The starting design is an 83-residue minibinder set against a thioesterase domain-containing protein from Streptomyces.

Target sequence: MPPDDCDHLLLCFPYSGCGASMYRQWPDRIGDTAVVPLQLPGRETRMGEAHYGTYENLAEQMTAELGPVLDRDFSVFGHCGAALAAFEFARRMASDDTRSPTTCFVSSQVAPDDGPYGRFLDMSEDELRVVVVNLLGLVTPTKRLVDFFVKVLVDDLAANKVYRPDRSTTDSFEIRAIGWSADVEIPHGLMDGWARWGRCTSLVLDGDHQAFVKAPGHLLDALQAGVEADTRAL

Starting binder: MTFFEEFLQKFDEAQKNYPEVDDKEAEEVKEALREIVKEFKTPKQQIFMLIPVVINPEIFGISEDSAKVIAEALFKSSDKYLS

Predicted starting complex, target first:
Amino acid sequence: MPPDDCDHLLLCFPYSGCGASMYRQWPDRIGDTAVVPLQLPGRETRMGEAHYGTYENLAEQMTAELGPVLDRDFSVFGHCGAALAAFEFARRMASDDTRSPTTCFVSSQVAPDDGPYGRFLDMSEDELRVVVVNLLGLVTPTKRLVDFFVKVLVDDLAANKVYRPDRSTTDSFEIRAIGWSADVEIPHGLMDGWARWGRCTSLVLDGDHQAFVKAPGHLLDALQAGVEADTRAL
Amino acid sequence: MTFFEEFLQKFDEAQKNYPEVDDKEAEEVKEALREIVKEFKTPKQQIFMLIPVVINPEIFGISEDSAKVIAEALFKSSDKYLS
Repeated sequence: MPPDDCDHLLLCFPYSGCGASMYRQWPDRIGDTAVVPLQLPGRETRMGEAHYGTYENLAEQMTAELGPVLDRDFSVFGHCGAALAAFEFARRMASDDTRSPTTCFVSSQVAPDDGPYGRFLDMSEDELRVVVVNLLGLVTPTKRLVDFFVKVLVDDLAANKVYRPDRSTTDSFEIRAIGWSADVEIPHGLMDGWARWGRCTSLVLDGDHQAFVKAPGHLLDALQAGVEADTRAL
Repeated sequence: MTFFEEFLQKFDEAQKNYPEVDDKEAEEVKEALREIVKEFKTPKQQIFMLIPVVINPEIFGISEDSAKVIAEALFKSSDKYLS
């Protein structure tokens, strides 16, 4: 349950292949904003549920599930592939201005019309299997263990590959594009395209592709400042 | 014997091959893993949670050397639960 004394919710979307637990090092709140890690179908406690398939389908499911119970203003955050999932949810909610998020934070991801982008996205399932075996670090992980993890990863990547939203969006929310100075997976200089998708403020934080995981102070400060600025603009 | 009890047994066996992981760190890691998996009731859920610990141990506050012990334990304990 988000704290009753927080005026705002930050809905945090999990990174590809992960679930809500990837945010376990994040604080429960950032100023007056409650941090709400989302659990997606097909992982962790929801492992028995089917994968969502596409970001559009995920956004539809989440609008139906969360829309009636969102009792506060909210923003969304996503990193890498999760940024696109968060953006599509924001757009779906914004189709009704009374339910729009305040801010959509997109971290380390190119704009939808510049994608798909990422080194895993061009790989076959067999190539991804080799990557996962190497990441698991030991000589011969069992085929079942590798297949078990690769399935979720493949399905998350497939959703990314097919994401081609039309540009007929409202300007009901701010886009805040967060690049990372040492990110070699998604170089921050490739993120300029977000300005084509709405009102957009960009910043570059010090760190690599994984720096956000530890909830560094400069990220938390940027999230808080962004929500405050975008709330005040109305 | 539950999956996680078998996993911990394999962890203790694997630790012997990783001198960088001393007994103090090993006990801290096993306690962290108990906390991580306690909300996940089935072997498949627990195995799913241990994979990202191996791949991205920093997310879980776990050293790279301890992640190698976890990986070996996971490989040696998980297969029969993934039928």

The binder's third helix lays Phe48, Ile51 and Ile55 along a largely hydrophobic target surface that includes Met47, Leu135, Leu145, Phe148 and Phe149. The following loop reaches target Gln25 and Val213, while the fourth helix and tail run beside target Leu138, Pro141 and Arg144. All structures here are computer models, and every binding effect is predicted from them, not measured. Each mutant is built on and compared with the incumbent, the best design so far.

## Mutant 1

What does L82G do in the binder's tail?

Result: It ranks lower. Leu82 rests against target Arg144, Leu145 and Phe148, and with glycine the binder has no reliable modelled placement. Losing that nonpolar cover is a likely cause.

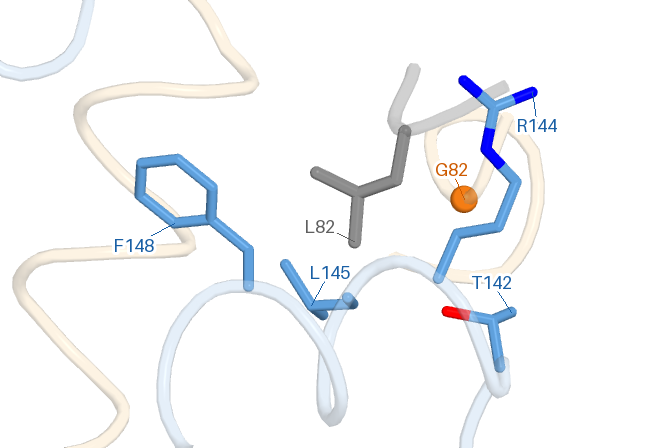
L82G, with the old side chain in gray and the new in orange, beside target Arg144, Leu145 and Phe148 in blue. Here and below, any dashes link polar atoms that lie close in one sampled model; the discussion ignores those that don't recur across predictions.

## Mutant 2

How do I55V in helix 3, E58W in the following loop and S78E in helix 4 fare together?

Result: The set is predicted to be tolerated, and the incumbent stays. Val55 keeps isoleucine's partners. Trp58 trades a salt bridge to target Lys214 and a hydrogen bond to Gln25 for packing against Tyr15, Gln210 and Val213, while Glu78 hydrogen-bonds to target Thr142. Gains and losses may cancel.

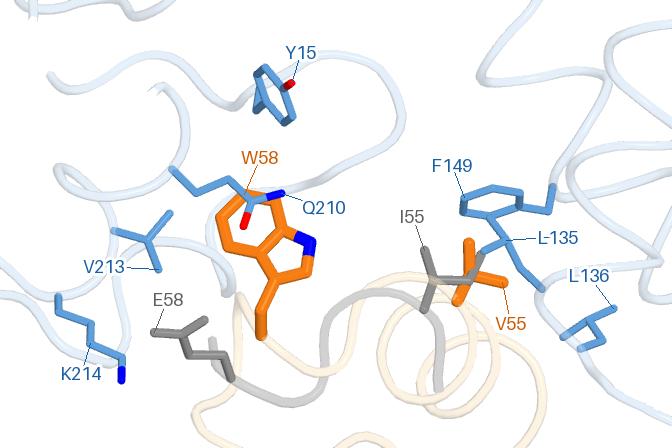
I55V and E58W among target Tyr15, Leu135, Phe149, Val213 and Lys214.

## Mutant 3

What follows from F48I in helix 3?

Result: The predicted effect is strongly negative. Phe48 spans target Arg43, Glu44, Met47, Phe148 and Val152, whereas the mutant cannot be positioned with confidence. A shorter, branched side chain probably cannot bridge these surfaces as the ring does.

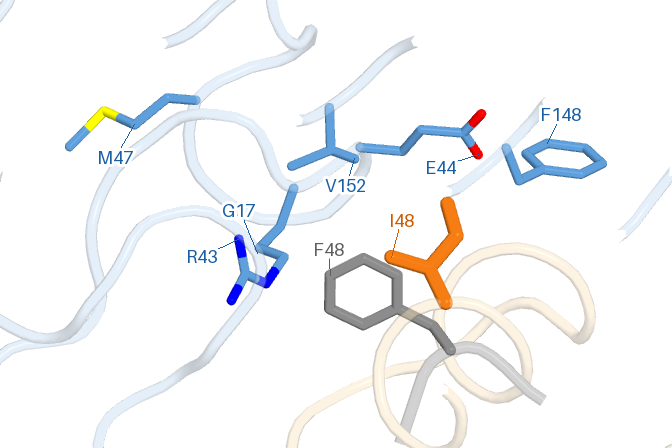
F48I with target Arg43, Glu44, Met47, Phe148 and Val152.

## Mutant 4

Where does F75L, in helix 4, rank?

Result: About level with the incumbent, which remains. Leu75 keeps target Leu138 and Pro141, loses Leu136 and Leu145, and picks up Thr142, suggesting that the aromatic ring is dispensable here.

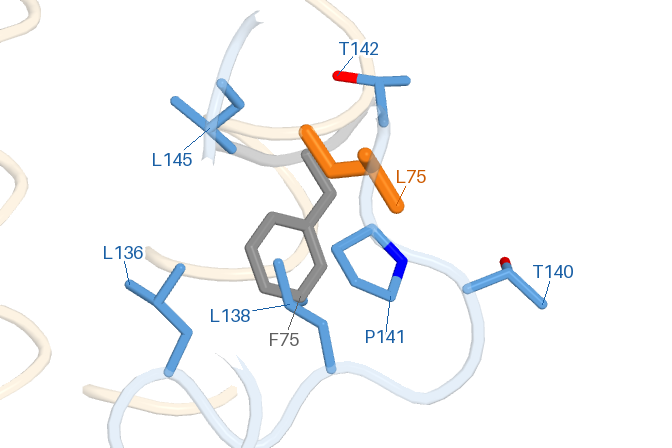
F75L near target Leu136, Leu138, Pro141, Thr142 and Leu145.

## Mutant 5

How does the design respond to D79P in helix 4?

Result: The mutation is predicted to be severely damaging. Asp79 holds target Arg144 through a salt bridge and a backbone hydrogen bond, and the mutant yields no trustworthy bound arrangement. Proline removes the charge and may also distort the helix.

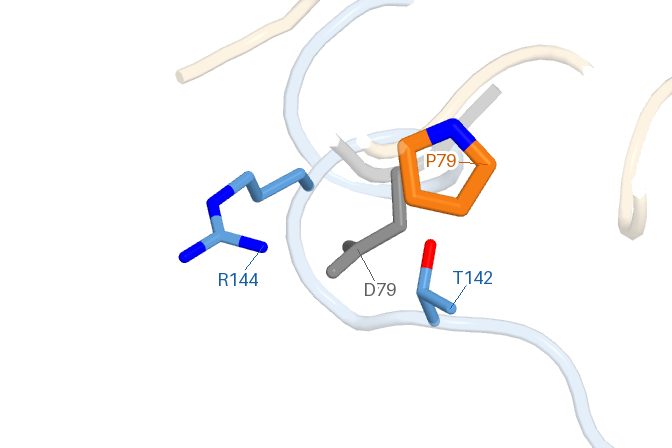
D79P beside target Thr142 and Arg144.

## Mutant 6

What comes of enlarging a helix 3 side chain with V54I?

Result: The predicted effect is neutral, so valine stays. Either residue leans on target Leu136, and the added carbon finds no new partner.

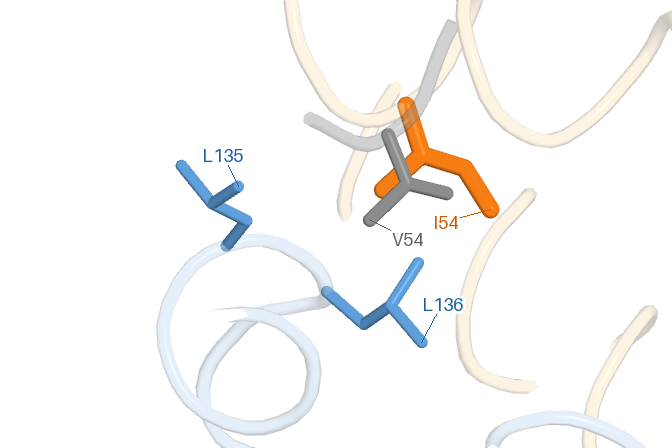
V54I next to target Leu135 and Leu136.

## Mutant 7

What happens when F75N puts an amide in helix 4?

Result: The mutant ranks far higher and becomes the incumbent. Asn75 still touches target Leu138 and Pro141, but exchanges packing against Leu136 and Leu145 for hydrogen bonds to the backbone of Thr140 and Thr142. Loops often leave backbone groups available, and satisfying them plausibly explains why asparagine outranks phenylalanine when nonpolar leucine does not.

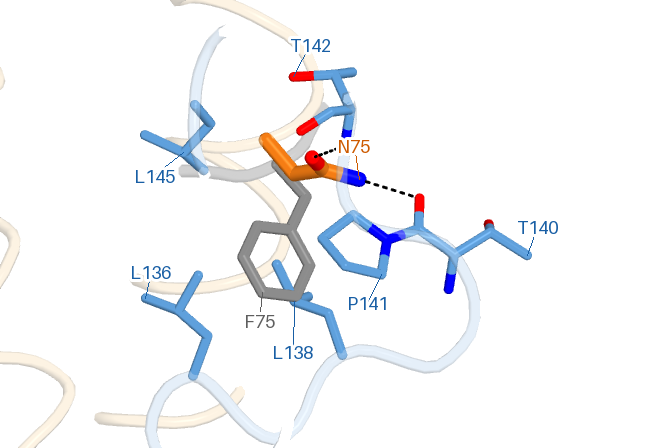
F75N with target Leu138, Thr140, Pro141 and Thr142.

## Mutant 8

What is the effect of L82W in the tail?

Result: It is predicted to be highly damaging. Like leucine, Trp82 meets target Arg144, Leu145 and Phe148, but contacts shift elsewhere: binder Lys44 leaves target Phe148, and binder Gln45 loses its hydrogen bond to target Thr45. Together with the glycine result, this suggests a site sized for leucine.

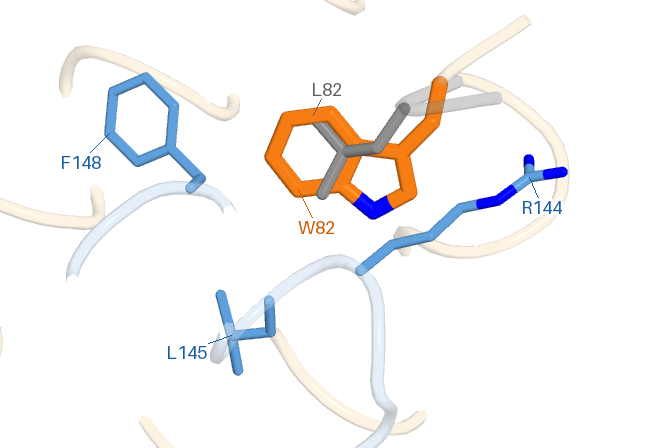
L82W against target Arg144, Leu145 and Phe148.

## Mutant 9

How does the combination of T2S near the N-terminus, M49Q in helix 3 and S83N at the C-terminus compare?

Result: It ranks far lower. Binder position 2 remains without a lasting contact, and position 83 still only grazes target Arg144. Gln49 keeps target Glu44 and replaces packing against Ser21 with a hydrogen bond. Burying a polar group could be costly, but no mutation is isolated.

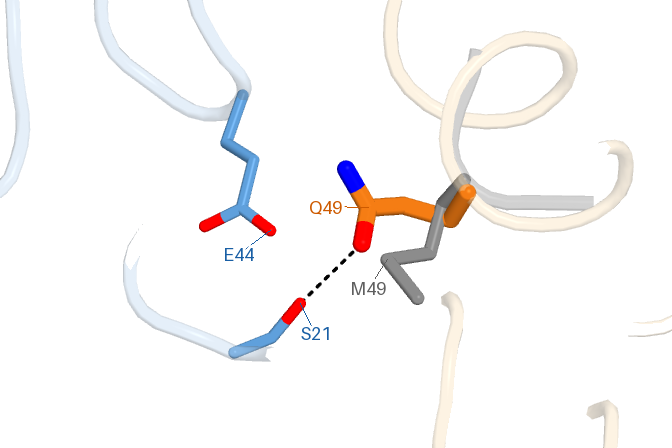
M49Q beside target Ser21 and Glu44.

## Mutant 10

What do I51E in helix 3, E58R in the following loop and L82V in the tail do jointly?

Result: Their predicted effect is strongly negative, and no dependable complex emerges. In the incumbent, Ile51 nestles among target Leu145, Phe148 and Phe149, Leu82 covers part of that patch, and Glu58 makes only faint contact. A charge among nonpolar groups is a likely culprit, although the other mutations may contribute.

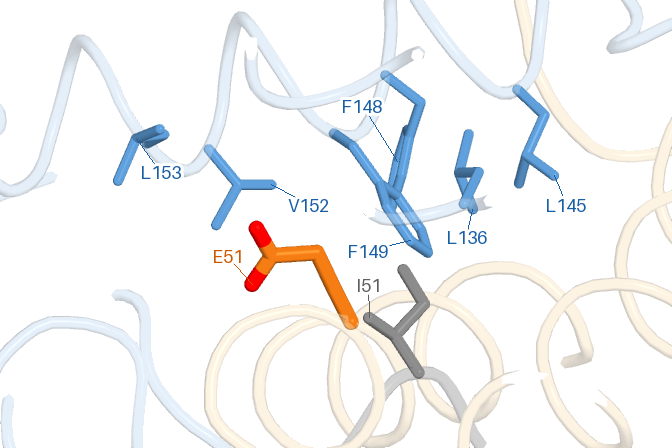
I51E amid target Leu136, Leu145, Phe148 and Phe149.

## Mutant 11

What does I59V change in the loop after helix 3?

Result: It is predicted to be tolerated, without displacing the incumbent. Val59 retains the backbone hydrogen bond to target Gln25 and the contact with Val213, while its other packing moves from Gln25 to Met22 and Arg24.

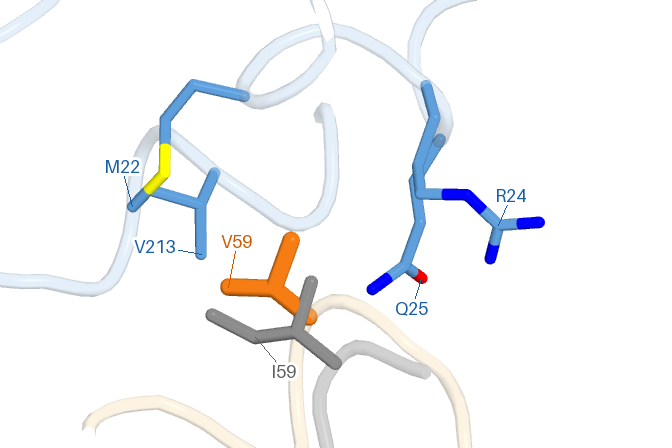
I59V with target Met22, Arg24, Gln25 and Val213.

## Mutant 12

How does S83V fare at the binder's C-terminus?

Result: The rank hardly moves, and serine stays. Valine, like serine, merely brushes target Arg144, so its nonpolar surface seems to go unused.

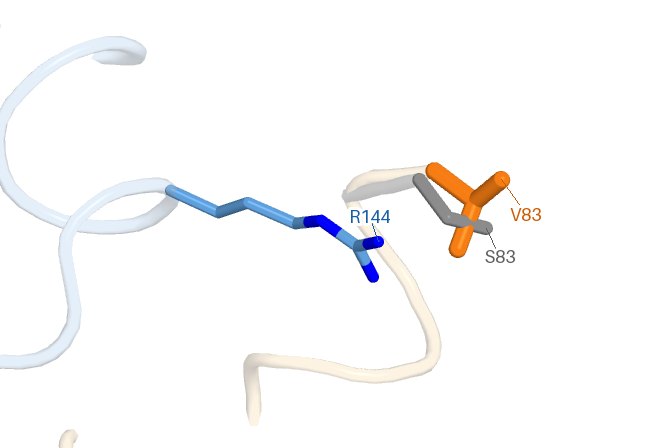
S83V near target Arg144.

## Mutant 13

What comes of F40M, I59V and G61K, in the loops flanking helix 3?

Result: The predicted effect is positive, and all three enter the incumbent. Met40 inherits the contacts with target Glu44 and Thr45. Val59 shifts packing from target Gln25 to Met22, and Lys61, like glycine, has no consistent partner. Nearby, binder Glu58 regains a backbone hydrogen bond to target Gln25, and binder Phe60 reaches target Ser21. The loop may sit better, but I59V alone is neutral and the credit cannot be assigned.

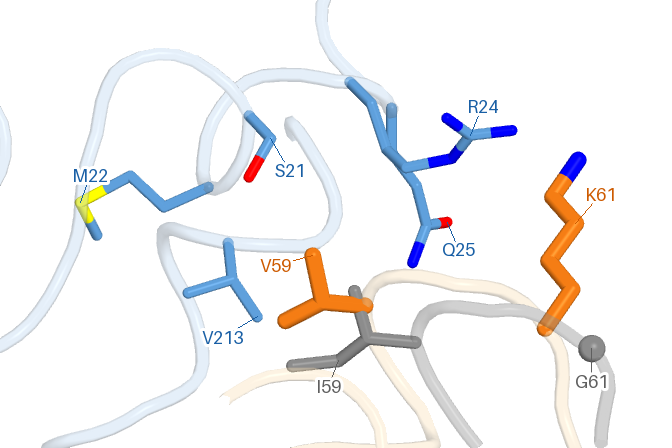
I59V and G61K near target Ser21, Met22, Gln25 and Val213.

## Mutant 14

Where does I47F, in helix 3, place the design?

Result: It ranks much lower. Ile47 lies against target Phe148, but Phe47 finds no stable contact. Despite gains elsewhere, binder Met40 loses target Glu44 and binder Phe48 loses target Arg43, hinting that the bulkier ring shifts the helix.

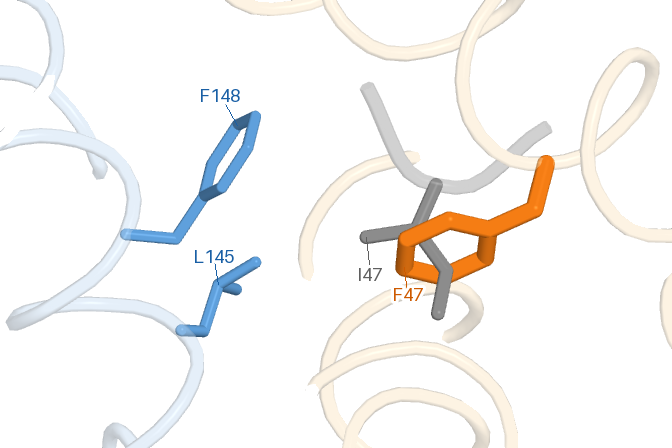
I47F beside target Leu145 and Phe148.

## Mutant 15

What happens with Q45E and F48Y in helix 3, plus the loop reversal V59I?

Result: The trio is predicted to be damaging. Glu45 keeps target Met47 but loses packing against Glu44 and Thr45 and the hydrogen bond to Thr45's backbone. Tyr48 preserves the ring's contacts and hydrogen-bonds to the backbone of target Gly17, while Ile59 matches valine's contacts. Repulsion between binder Glu45 and target Glu44 is plausible, though not tested alone.

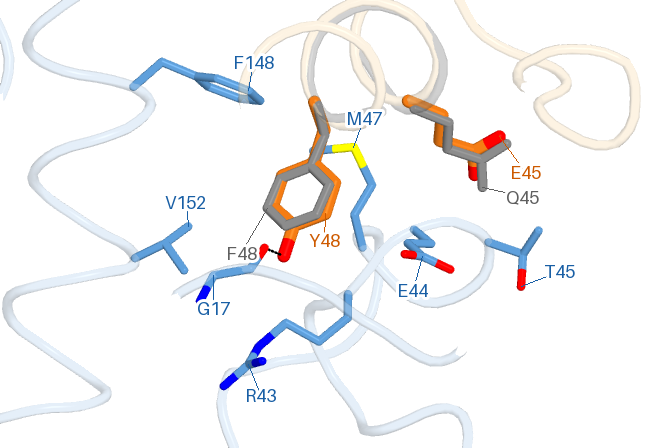
F48Y and Q45E with target Gly17, Glu44, Thr45, Met47 and Phe148.

## Mutant 16

What does adding a charge at the C-terminus with S83D do?

Result: The predicted effect is neutral, leaving the incumbent in place. Asp83 turns a glancing contact with target Arg144 into a salt bridge, which may be worth little at a mobile, water-exposed chain end.

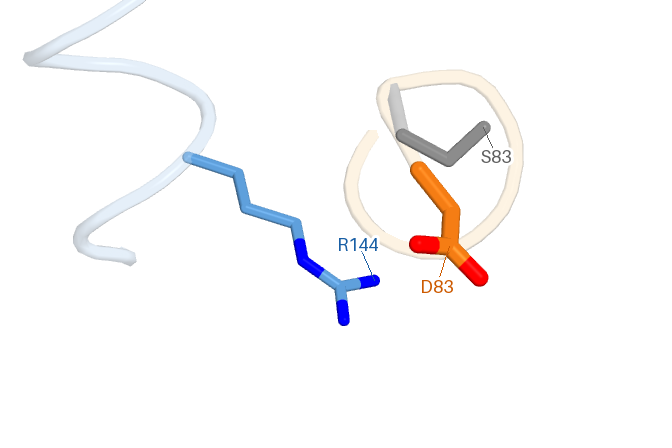
S83D next to target Arg144.

## Mutant 17

How do I51L in helix 3 and E72H and L74G in helix 4 compare as a set?

Result: They are predicted to be tolerated but are not carried forward. Leu51 keeps target Phe149 and swaps Leu145 and Phe148 for Leu136. His72 engages target Leu138 more fully, while Gly74 nearly lets go of target Leu145. These shifts may offset one another.

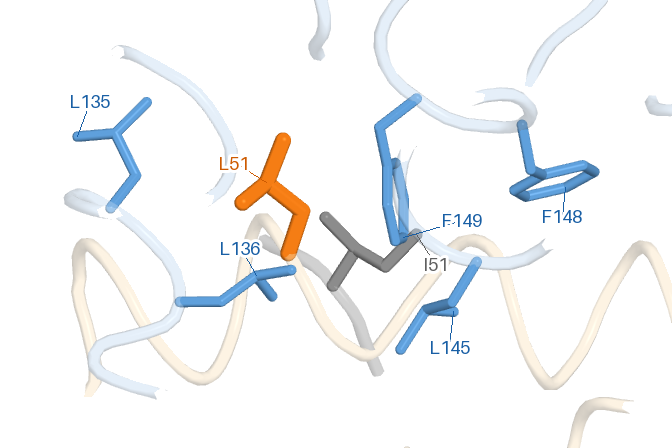
I51L among target Leu136, Leu145, Phe148 and Phe149.

## Mutant 18

What is the effect of P52Q in helix 3?

Result: It is predicted to be advantageous and joins the incumbent. Pro52 has no lasting target contact, whereas Gln52 hydrogen-bonds to the backbone of target Gly17. Binder Phe48 also gains target Phe149, though binder Met49 loses target Ser21. The new bond probably helps, as may removing proline from a helix.

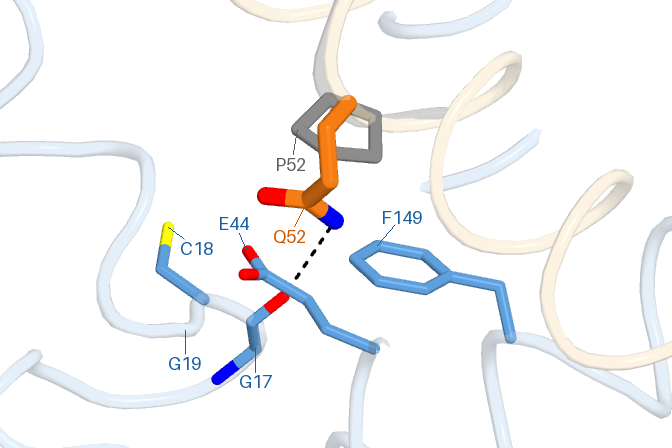
P52Q with target Gly17, Cys18, Gly19, Glu44 and Phe149.

## The resulting design

The best design overall carries F40M, P52Q, I59V, G61K and F75N. It ranks far higher than the start, and its interface is modelled with confidence.

Final binder: MTFFEEFLQKFDEAQKNYPEVDDKEAEEVKEALREIVKEMKTPKQQIFMLIQVVINPEVFKISEDSAKVIAEALNKSSDKYLS

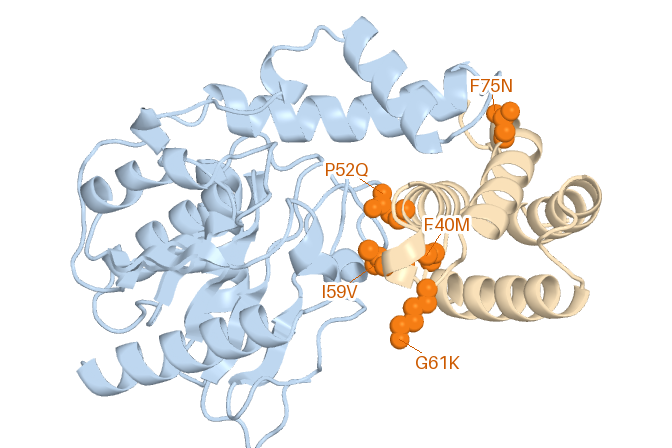
The whole final complex, with the target in pale blue, the binder in pale orange and side chains that differ from the start as orange spheres.

## What this target wants

The predictions favor a nonpolar core of well-fitted side chains around target Leu145, Phe148 and Phe149. On the binder, that means phenylalanine at 48, isoleucine at 47, isoleucine or perhaps leucine at 51, and leucine at 82.

Around this core they favor amides that reach the backbone of target loops: binder Asn75 for target Thr140 and Thr142, Gln52 for target Gly17 and, less certainly, Gln45 for target Thr45. Binder Asp79 supplies an acidic partner for target Arg144. Binder Met40, Val59 and Lys61 are favored only as a group.

The models argue against isoleucine at binder position 48, phenylalanine at 47, proline at 79, and glycine or tryptophan at 82. Combined mutants also cast suspicion on acids at 45 and 51 and glutamine at 49. Conservative swaps at 54 and 59 change little, and even a new salt bridge at 83 brings no predicted gain in binding.